The target was a bacterial CRM domain-containing protein.

Target sequence: MKQLKGSERTYLRGLAHHLKPVVIVGEQGITDKLIQATNEALDLHELIKVKFNSFKEQKKALAQEIEERTQSEMVGMIGHIAMFYRQQPDPKKRSIQLPKRSQEEAA

Starting binder sequence: SYADKLAALARFYIRGMRAARQGNIRGLQRQMRKMRRMMRRNPDLSRKTRREARVFYRQLQQALRELQQ

A model of the two together, with the target as the first chain:
Amino acid sequence: MKQLKGSERTYLRGLAHHLKPVVIVGEQGITDKLIQATNEALDLHELIKVKFNSFKEQKKALAQEIEERTQSEMVGMIGHIAMFYRQQPDPKKRSIQLPKRSQEEAA
Amino acid sequence: SYADKLAALARFYIRGMRAARQGNIRGLQRQMRKMRRMMRRNPDLSRKTRREARVFYRQLQQALRELQQ
């Protein structure tokens, strides 16, 4: 999966604005069950919100762990809610169309 | 600072879990030792911070047990 450009992140954050969190990080932290739920939500929606009810002072670090274990990319964080994107590898199953790739951003 | 200590505990956890996924037992054990040392050298960490660090540490312990089976 290729890394997102800044314009793509901005677009995805806009799409995520009205979403409700579908995954909650509680007192048990990042468990195998939480990762499984996150993977299922990403497969279904490609773009999801994860809310931190616990570990709020550690949320940036835990978001990195989620990215690594789900092979997704965090596109933003507002308060204690992080937004993650993972493109469906099958083009026929994708629900989100990214804007046409711009040449203005270097990797 | 207190914020730096919180950030360090989180980094030890992330690096430990990454080491575990790579099968790197020595790297995982090193991060576990760093986490224990941080807790011992900073008795003024809040009860909440200590509880959260224990959750991290238990996950590192479980990962180590799985690598050693």

All structures and binding effects described here were computed, not measured.

The A7E+I14V mutant was predicted to bind more strongly than the starting design. Binder Ile14 had rested on target Ala61, and the shorter valine met both Ala61 and Gln64. Position 7 made no steady contact as alanine or glutamate. On the binder's third helix, Glu52 gained a hydrogen bond to target Gln58 and Val55 reached target Gln28, suggesting a closer overall fit. Neither substitution could be credited alone, and both were carried forward.

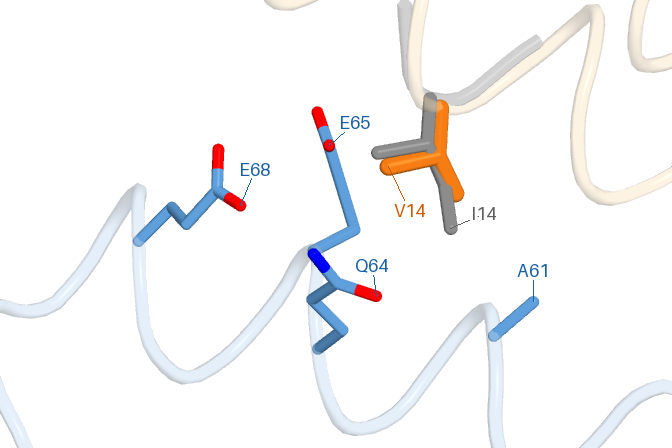
I14V, with the old side chain in gray, the new one in orange, and target Ala61, Gln64, Glu65 and Glu68 in blue. Each close-up shows one of several predicted models, with close polar atoms joined by dashes; some don't hold up in repeat predictions, and the text doesn't count them.

Modelling of L6K indicated improved binding. Leu6, on the binder's first helix, had lain against target Glu57. Lysine preserved that contact and added a salt bridge, plausibly suiting an acidic neighbour better than plain hydrocarbon did. Binder Glu52 also lost its close approach to the like charge of Glu57, although binder Lys48 gave up its own bridge to that residue and binder Phe56 left target Gln58. The substitution was kept.

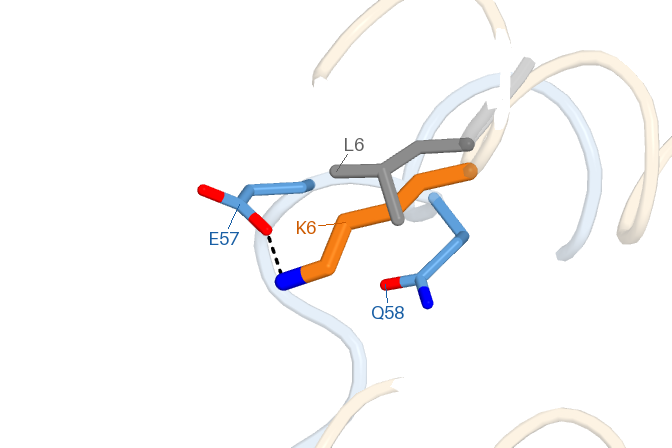
L6K beside target Glu57 and Gln58.

Y13H was flagged in prediction as probably binding far more loosely than the best design so far. Binder Tyr13 had covered target Leu62, whereas histidine lay against target Glu65 and hydrogen-bonded to it. Binder Met17 and Arg21 both lost their contacts with Glu65, and Arg21 came against target Arg69. The new hydrogen bond was apparently a poor exchange for hydrophobic packing and a salt bridge, and Tyr13 stayed.

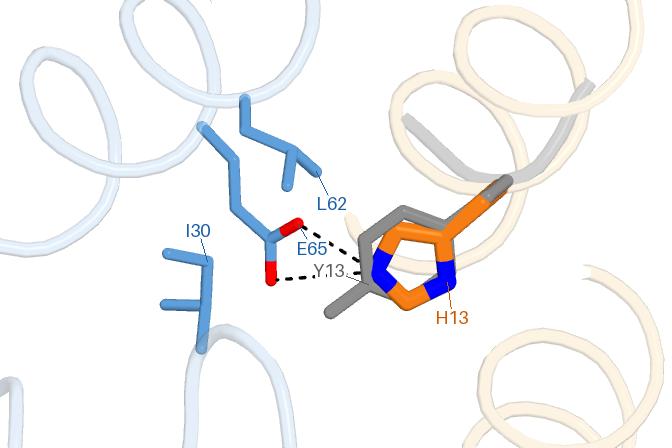
Y13H with target Ile30, Leu62 and Glu65.

M17H seemed to diminish the computed affinity greatly and was dropped. Both side chains lay against target Glu65, so the local contact did not explain the loss. Binder Phe56 regained target Gln58, but binder Glu52 again approached target Glu57. That repulsion, or the fit of a rigid polar ring in place of a flexible chain, may have contributed.

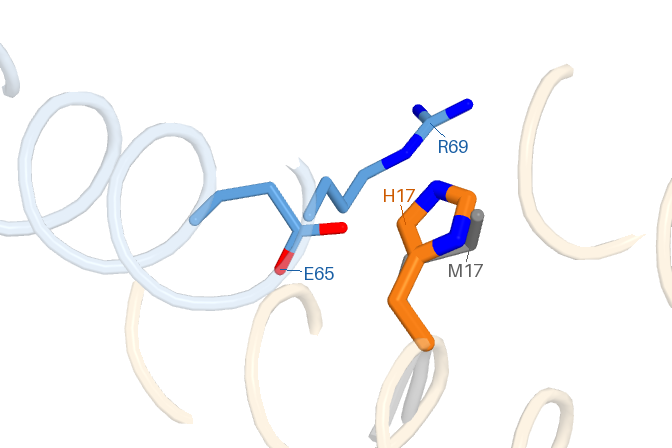
M17H near target Glu65 and Arg69.

The F56D+Q59S mutant was predicted to be a much weaker binder than the best design so far and could not be placed reliably on the target. Binder Phe56 had contacted target Phe55 and Leu62, while binder Gln59 had hydrogen-bonded to the target backbone at Gln28 and Ile30. Aspartate would put a charge against a hydrophobic patch, and serine might be too short to reach that backbone. Either could have been responsible, and neither was kept.

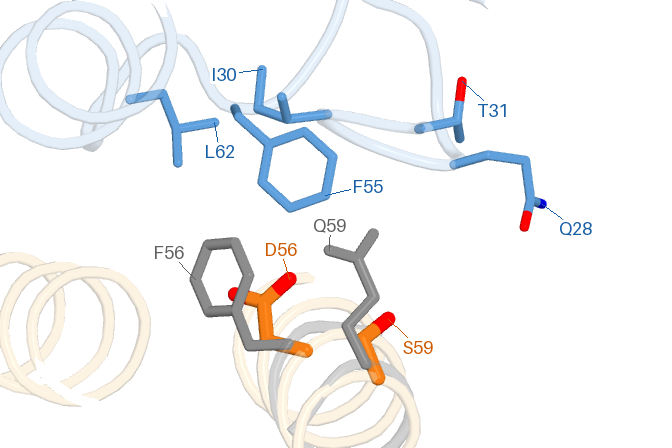
F56D+Q59S overlaid on the earlier design's pose, with target Gln28, Ile30, Phe55 and Leu62.

For K6A+E52Q, the calculations indicated improved binding. Binder Gln52 retained glutamate's contact with target Phe55 and its hydrogen bond to target Gln58, but carried no negative charge beside the acidic loop. Binder Ala6 gave up the salt bridge to target Glu57 and settled against Gln58, which binder Phe56 also touched again. Removing the charge at 52 may have made the lysine dispensable, though this pair did not separate the two effects. The mutant became the best design so far.

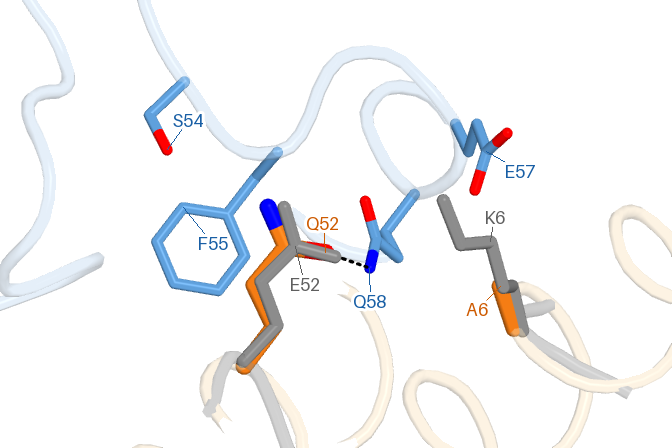
K6A+E52Q with target Ser54, Phe55, Glu57 and Gln58.

Prediction marked A10H as probably a far looser binder, with no dependable bound arrangement. The methyl group of binder Ala10 had sat directly against target Gln58. An imidazole ring likely needed more room than this close approach allowed, and alanine was retained.

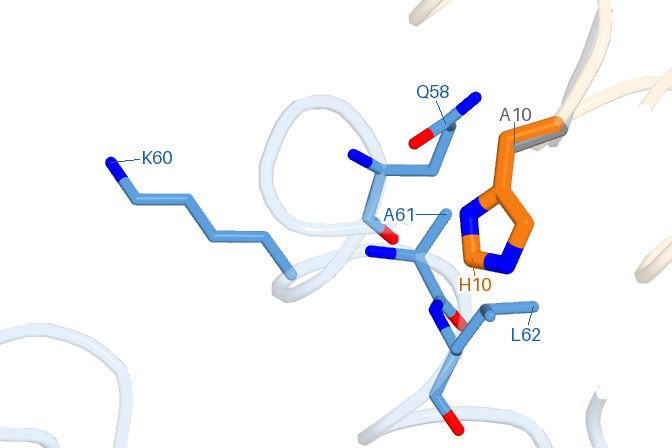
A10H superimposed on the earlier design's pose, with target Gln58, Lys60, Ala61 and Leu62.

R11K+M17A appeared to leave the predicted affinity about intact. Binder Arg11 had leaned on target Ala61 and binder Met17 on target Glu65, but their replacements only grazed those partners. A salt bridge between binder Arg51 and target Glu27 also disappeared. Unless the substitutions offset each other, these contacts contributed little, which suggested that histidine at 17 had introduced a penalty beyond the loss of methionine. The pair was not adopted.

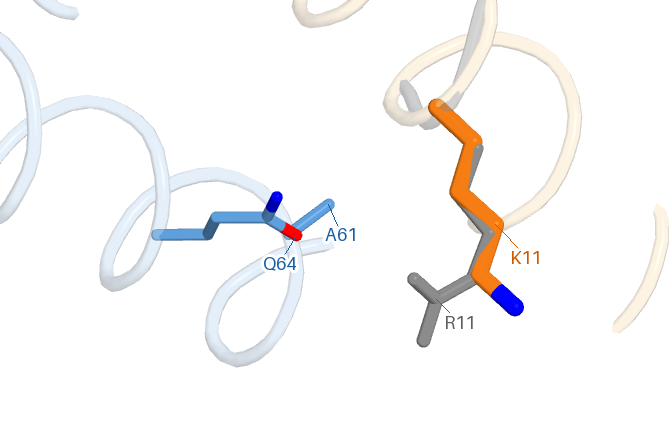
R11K beside target Ala61 and Gln64.

The Y13D+Q59W mutant was computed to bind far more weakly than the best design so far, and its position on the target was uncertain. Aspartate removed the binder ring that had covered target Leu62 and would bring a negative charge near target Glu65. Tryptophan replaced the binder amide that had bonded to the backbone of target Ile30. The result agreed with Y13H in suggesting a need for tyrosine's packing, but tryptophan's bulk could also have mattered. Both were discarded.

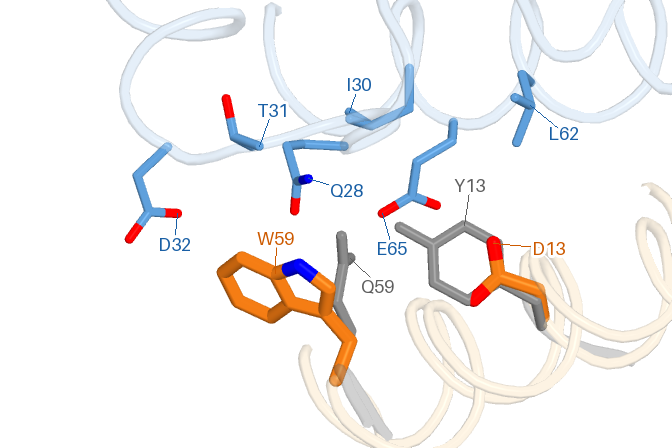
Y13D+Q59W laid over the earlier design's pose, with target Gln28, Ile30, Leu62 and Glu65.

Modelling of A6M+E7A showed severely impaired binding. Binder Ala6 had fitted against target Gln58, whereas methionine only brushed Glu57 and Gln58. Binder Glu7 had made glancing contacts with those residues and with target Lys60 and Ala61, and alanine held none steadily. Binder Lys48 gained a salt bridge to target Glu57 as binder Arg51 lost its bridge to Glu27. A poorer fit at 6 or a lost attraction to Lys60 was possible, but these modest changes did not readily explain so large a loss. The pair was set aside.

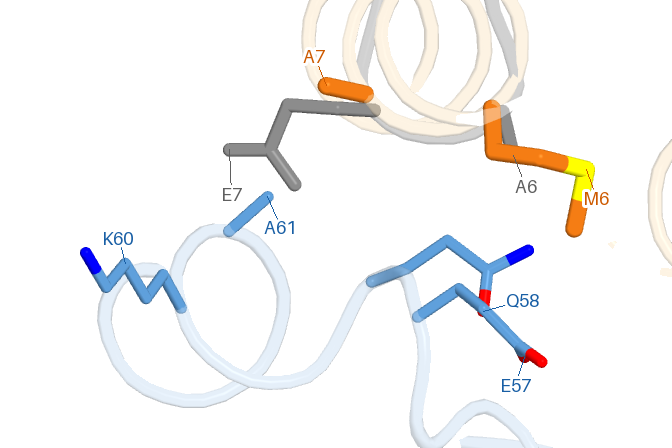
A6M+E7A with target Glu57, Gln58, Lys60 and Ala61.

R21M+Q52E was flagged as probably much looser in predicted binding, and no reliable complex emerged. Binder Arg21 had formed salt bridges with target Glu65 and Glu68, despite lying near target Arg69. Methionine could form neither, and glutamate restored a negative charge at binder position 52. Both changes made the binder more negative against an acidic surface, a plausible shared cause, and neither was kept.

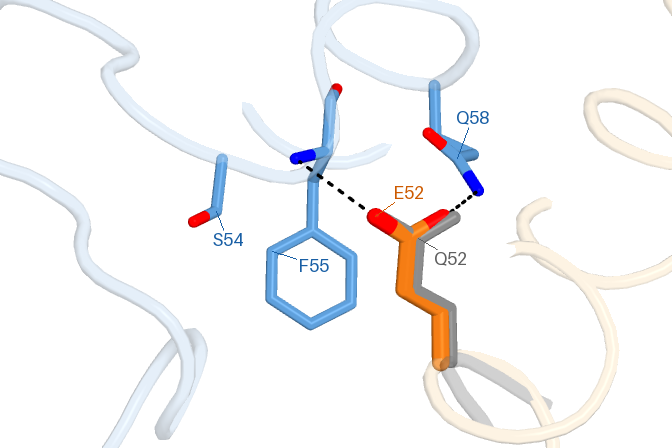
Q52E near target Ser54, Phe55 and Gln58.

V14I+Q52E seemed to reduce the modelled affinity sharply. Binder Ile14 still touched target Ala61 but exchanged Gln64 for Glu65, with which binder Met17 lost contact. Binder Glu52 preserved glutamine's contacts and even added a hydrogen bond to the backbone of target Phe55. That bond apparently could not offset the larger side chain at 14, the charge at 52, or both. Val14 and Gln52 stayed.

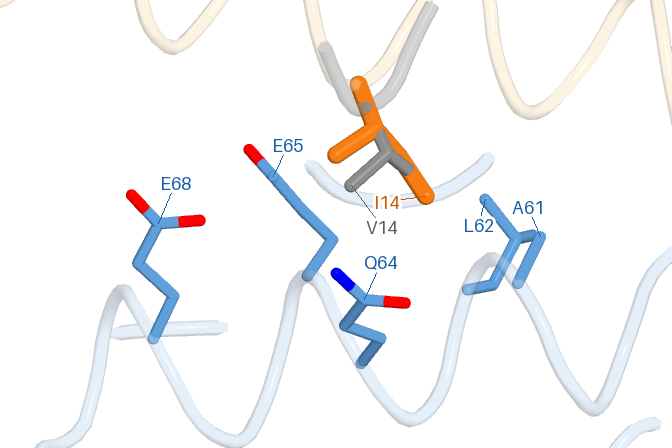
V14I among target Ala61, Leu62, Gln64, Glu65 and Glu68.

The M17L+Q52E mutant was predicted to be a far weaker binder than the best design so far. Leucine lay against target Glu65 as methionine had, and binder Glu52 again bonded to the backbone of target Phe55. However, binder Val14 shifted from target Ala61 and Gln64 to Glu65, and binder Gln59 lost its bond to the backbone of target Ile30. The recurrence of Q52E in much weaker mutants cast suspicion on its charge, although it was never tested alone. This pair was also dropped.

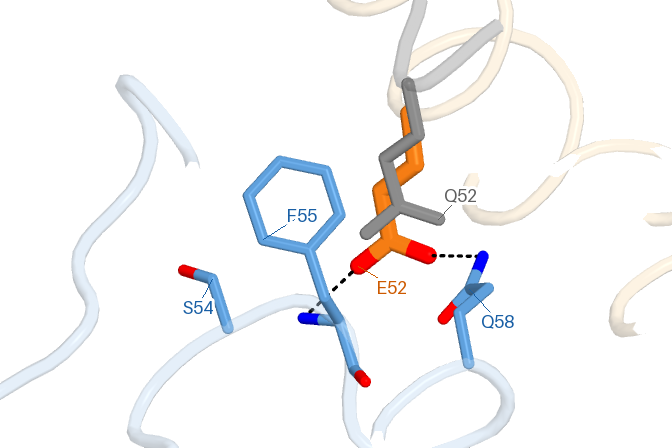
Q52E with target Ser54, Phe55 and Gln58.

Calculations on A6Q+R18T indicated greatly impaired binding and gave no trustworthy placement. Binder Arg18 had formed a salt bridge with target Glu68, which a short, neutral threonine could not replace. Glutamine at 6 also added bulk where alanine had met target Gln58. Because long side chains had been accommodated at 6 in earlier designs, the lost bridge was a plausible but unproven cause. Neither substitution was retained.

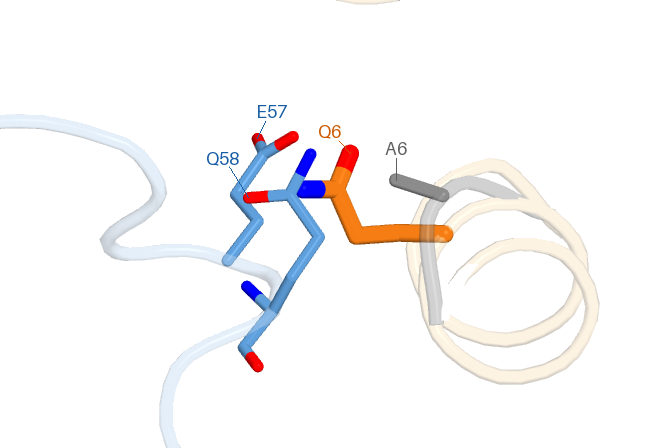
A6Q overlaid on the earlier design's pose, beside target Glu57 and Gln58.

A6Y+R18W was marked by prediction as probably far looser, with its bound geometry unresolved. Tryptophan removed the binder's positive charge opposite target Glu68, while tyrosine may have crowded the target loop around Gln58. Lost charge pairing and added bulk could not be told apart, and the best design so far was unchanged.

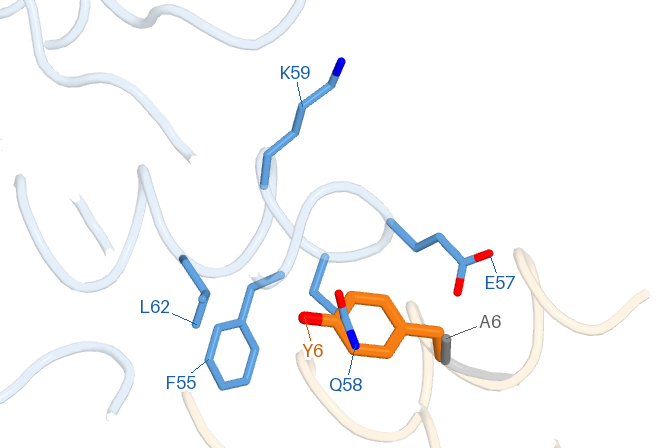
A6Y superimposed on the earlier design's pose, with target Phe55, Glu57, Gln58, Lys59 and Leu62.

R51N seemed to leave the computed affinity essentially unchanged. Binder Arg51 had formed a salt bridge with target Glu27, whereas asparagine found no steady partner. The bridge apparently added little, as often happens when water competes for a charged pair. The substitution was not adopted.

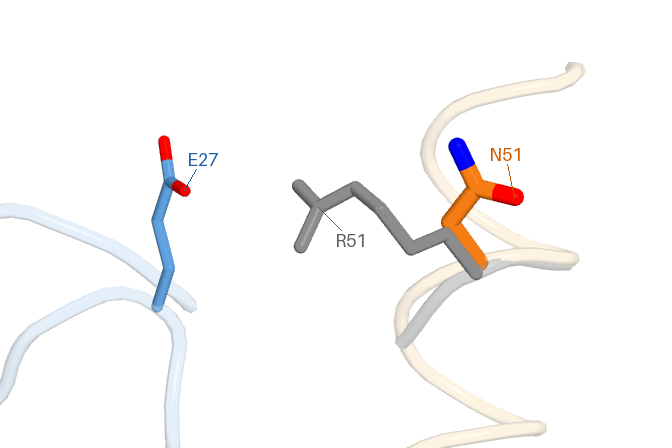
R51N and target Glu27.

The best design overall was the one obtained with K6A+E52Q. It differed from the start by L6A+A7E+I14V+E52Q and was predicted to bind far better, through a confidently modelled interface.

Final binder sequence: SYADKAEALARFYVRGMRAARQGNIRGLQRQMRKMRRMMRRNPDLSRKTRRQARVFYRQLQQALRELQQ

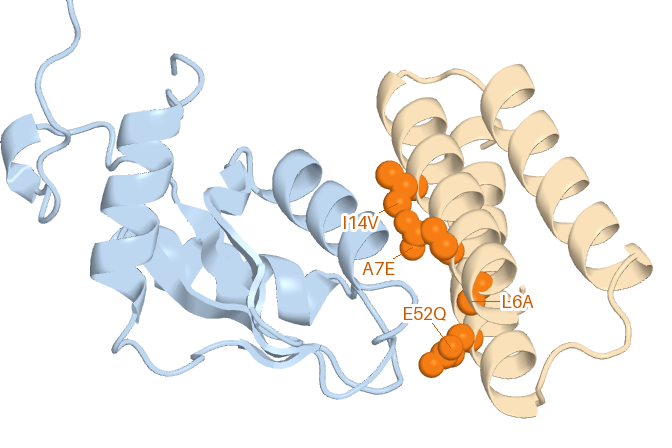
The whole final complex, with the target in pale blue, the binder in pale orange and the side chains that differ from the start as orange spheres.

The predictions favored a binder with aromatic residues at the centre of the interface: Tyr13 on target Leu62, and Phe56 on target Phe55, Gln58 and Leu62. Beside them, the first helix fared best with compact side chains, most clearly Ala10 against target Gln58. Paired substitutions also supported Ala6 against the same residue and Val14 against target Ala61 and Gln64. Binder Arg18 and Arg21 supplied positive charge for the target's Glu65 and Glu68 patch. On the third helix, neutral amides suited the target's loops, with Gln52 bonding to target Gln58 and Gln59 to the backbone of target Ile30, although the evidence for these arginines and amides also came from pairs.

The contacts of binder Arg11, Met17 and Arg51 appeared more dispensable. The predictions disfavored histidine at 10, 13 or 17, as well as combinations that put an acidic residue at 13, 52 or 56, removed arginine from 18 or 21, or enlarged Ala6.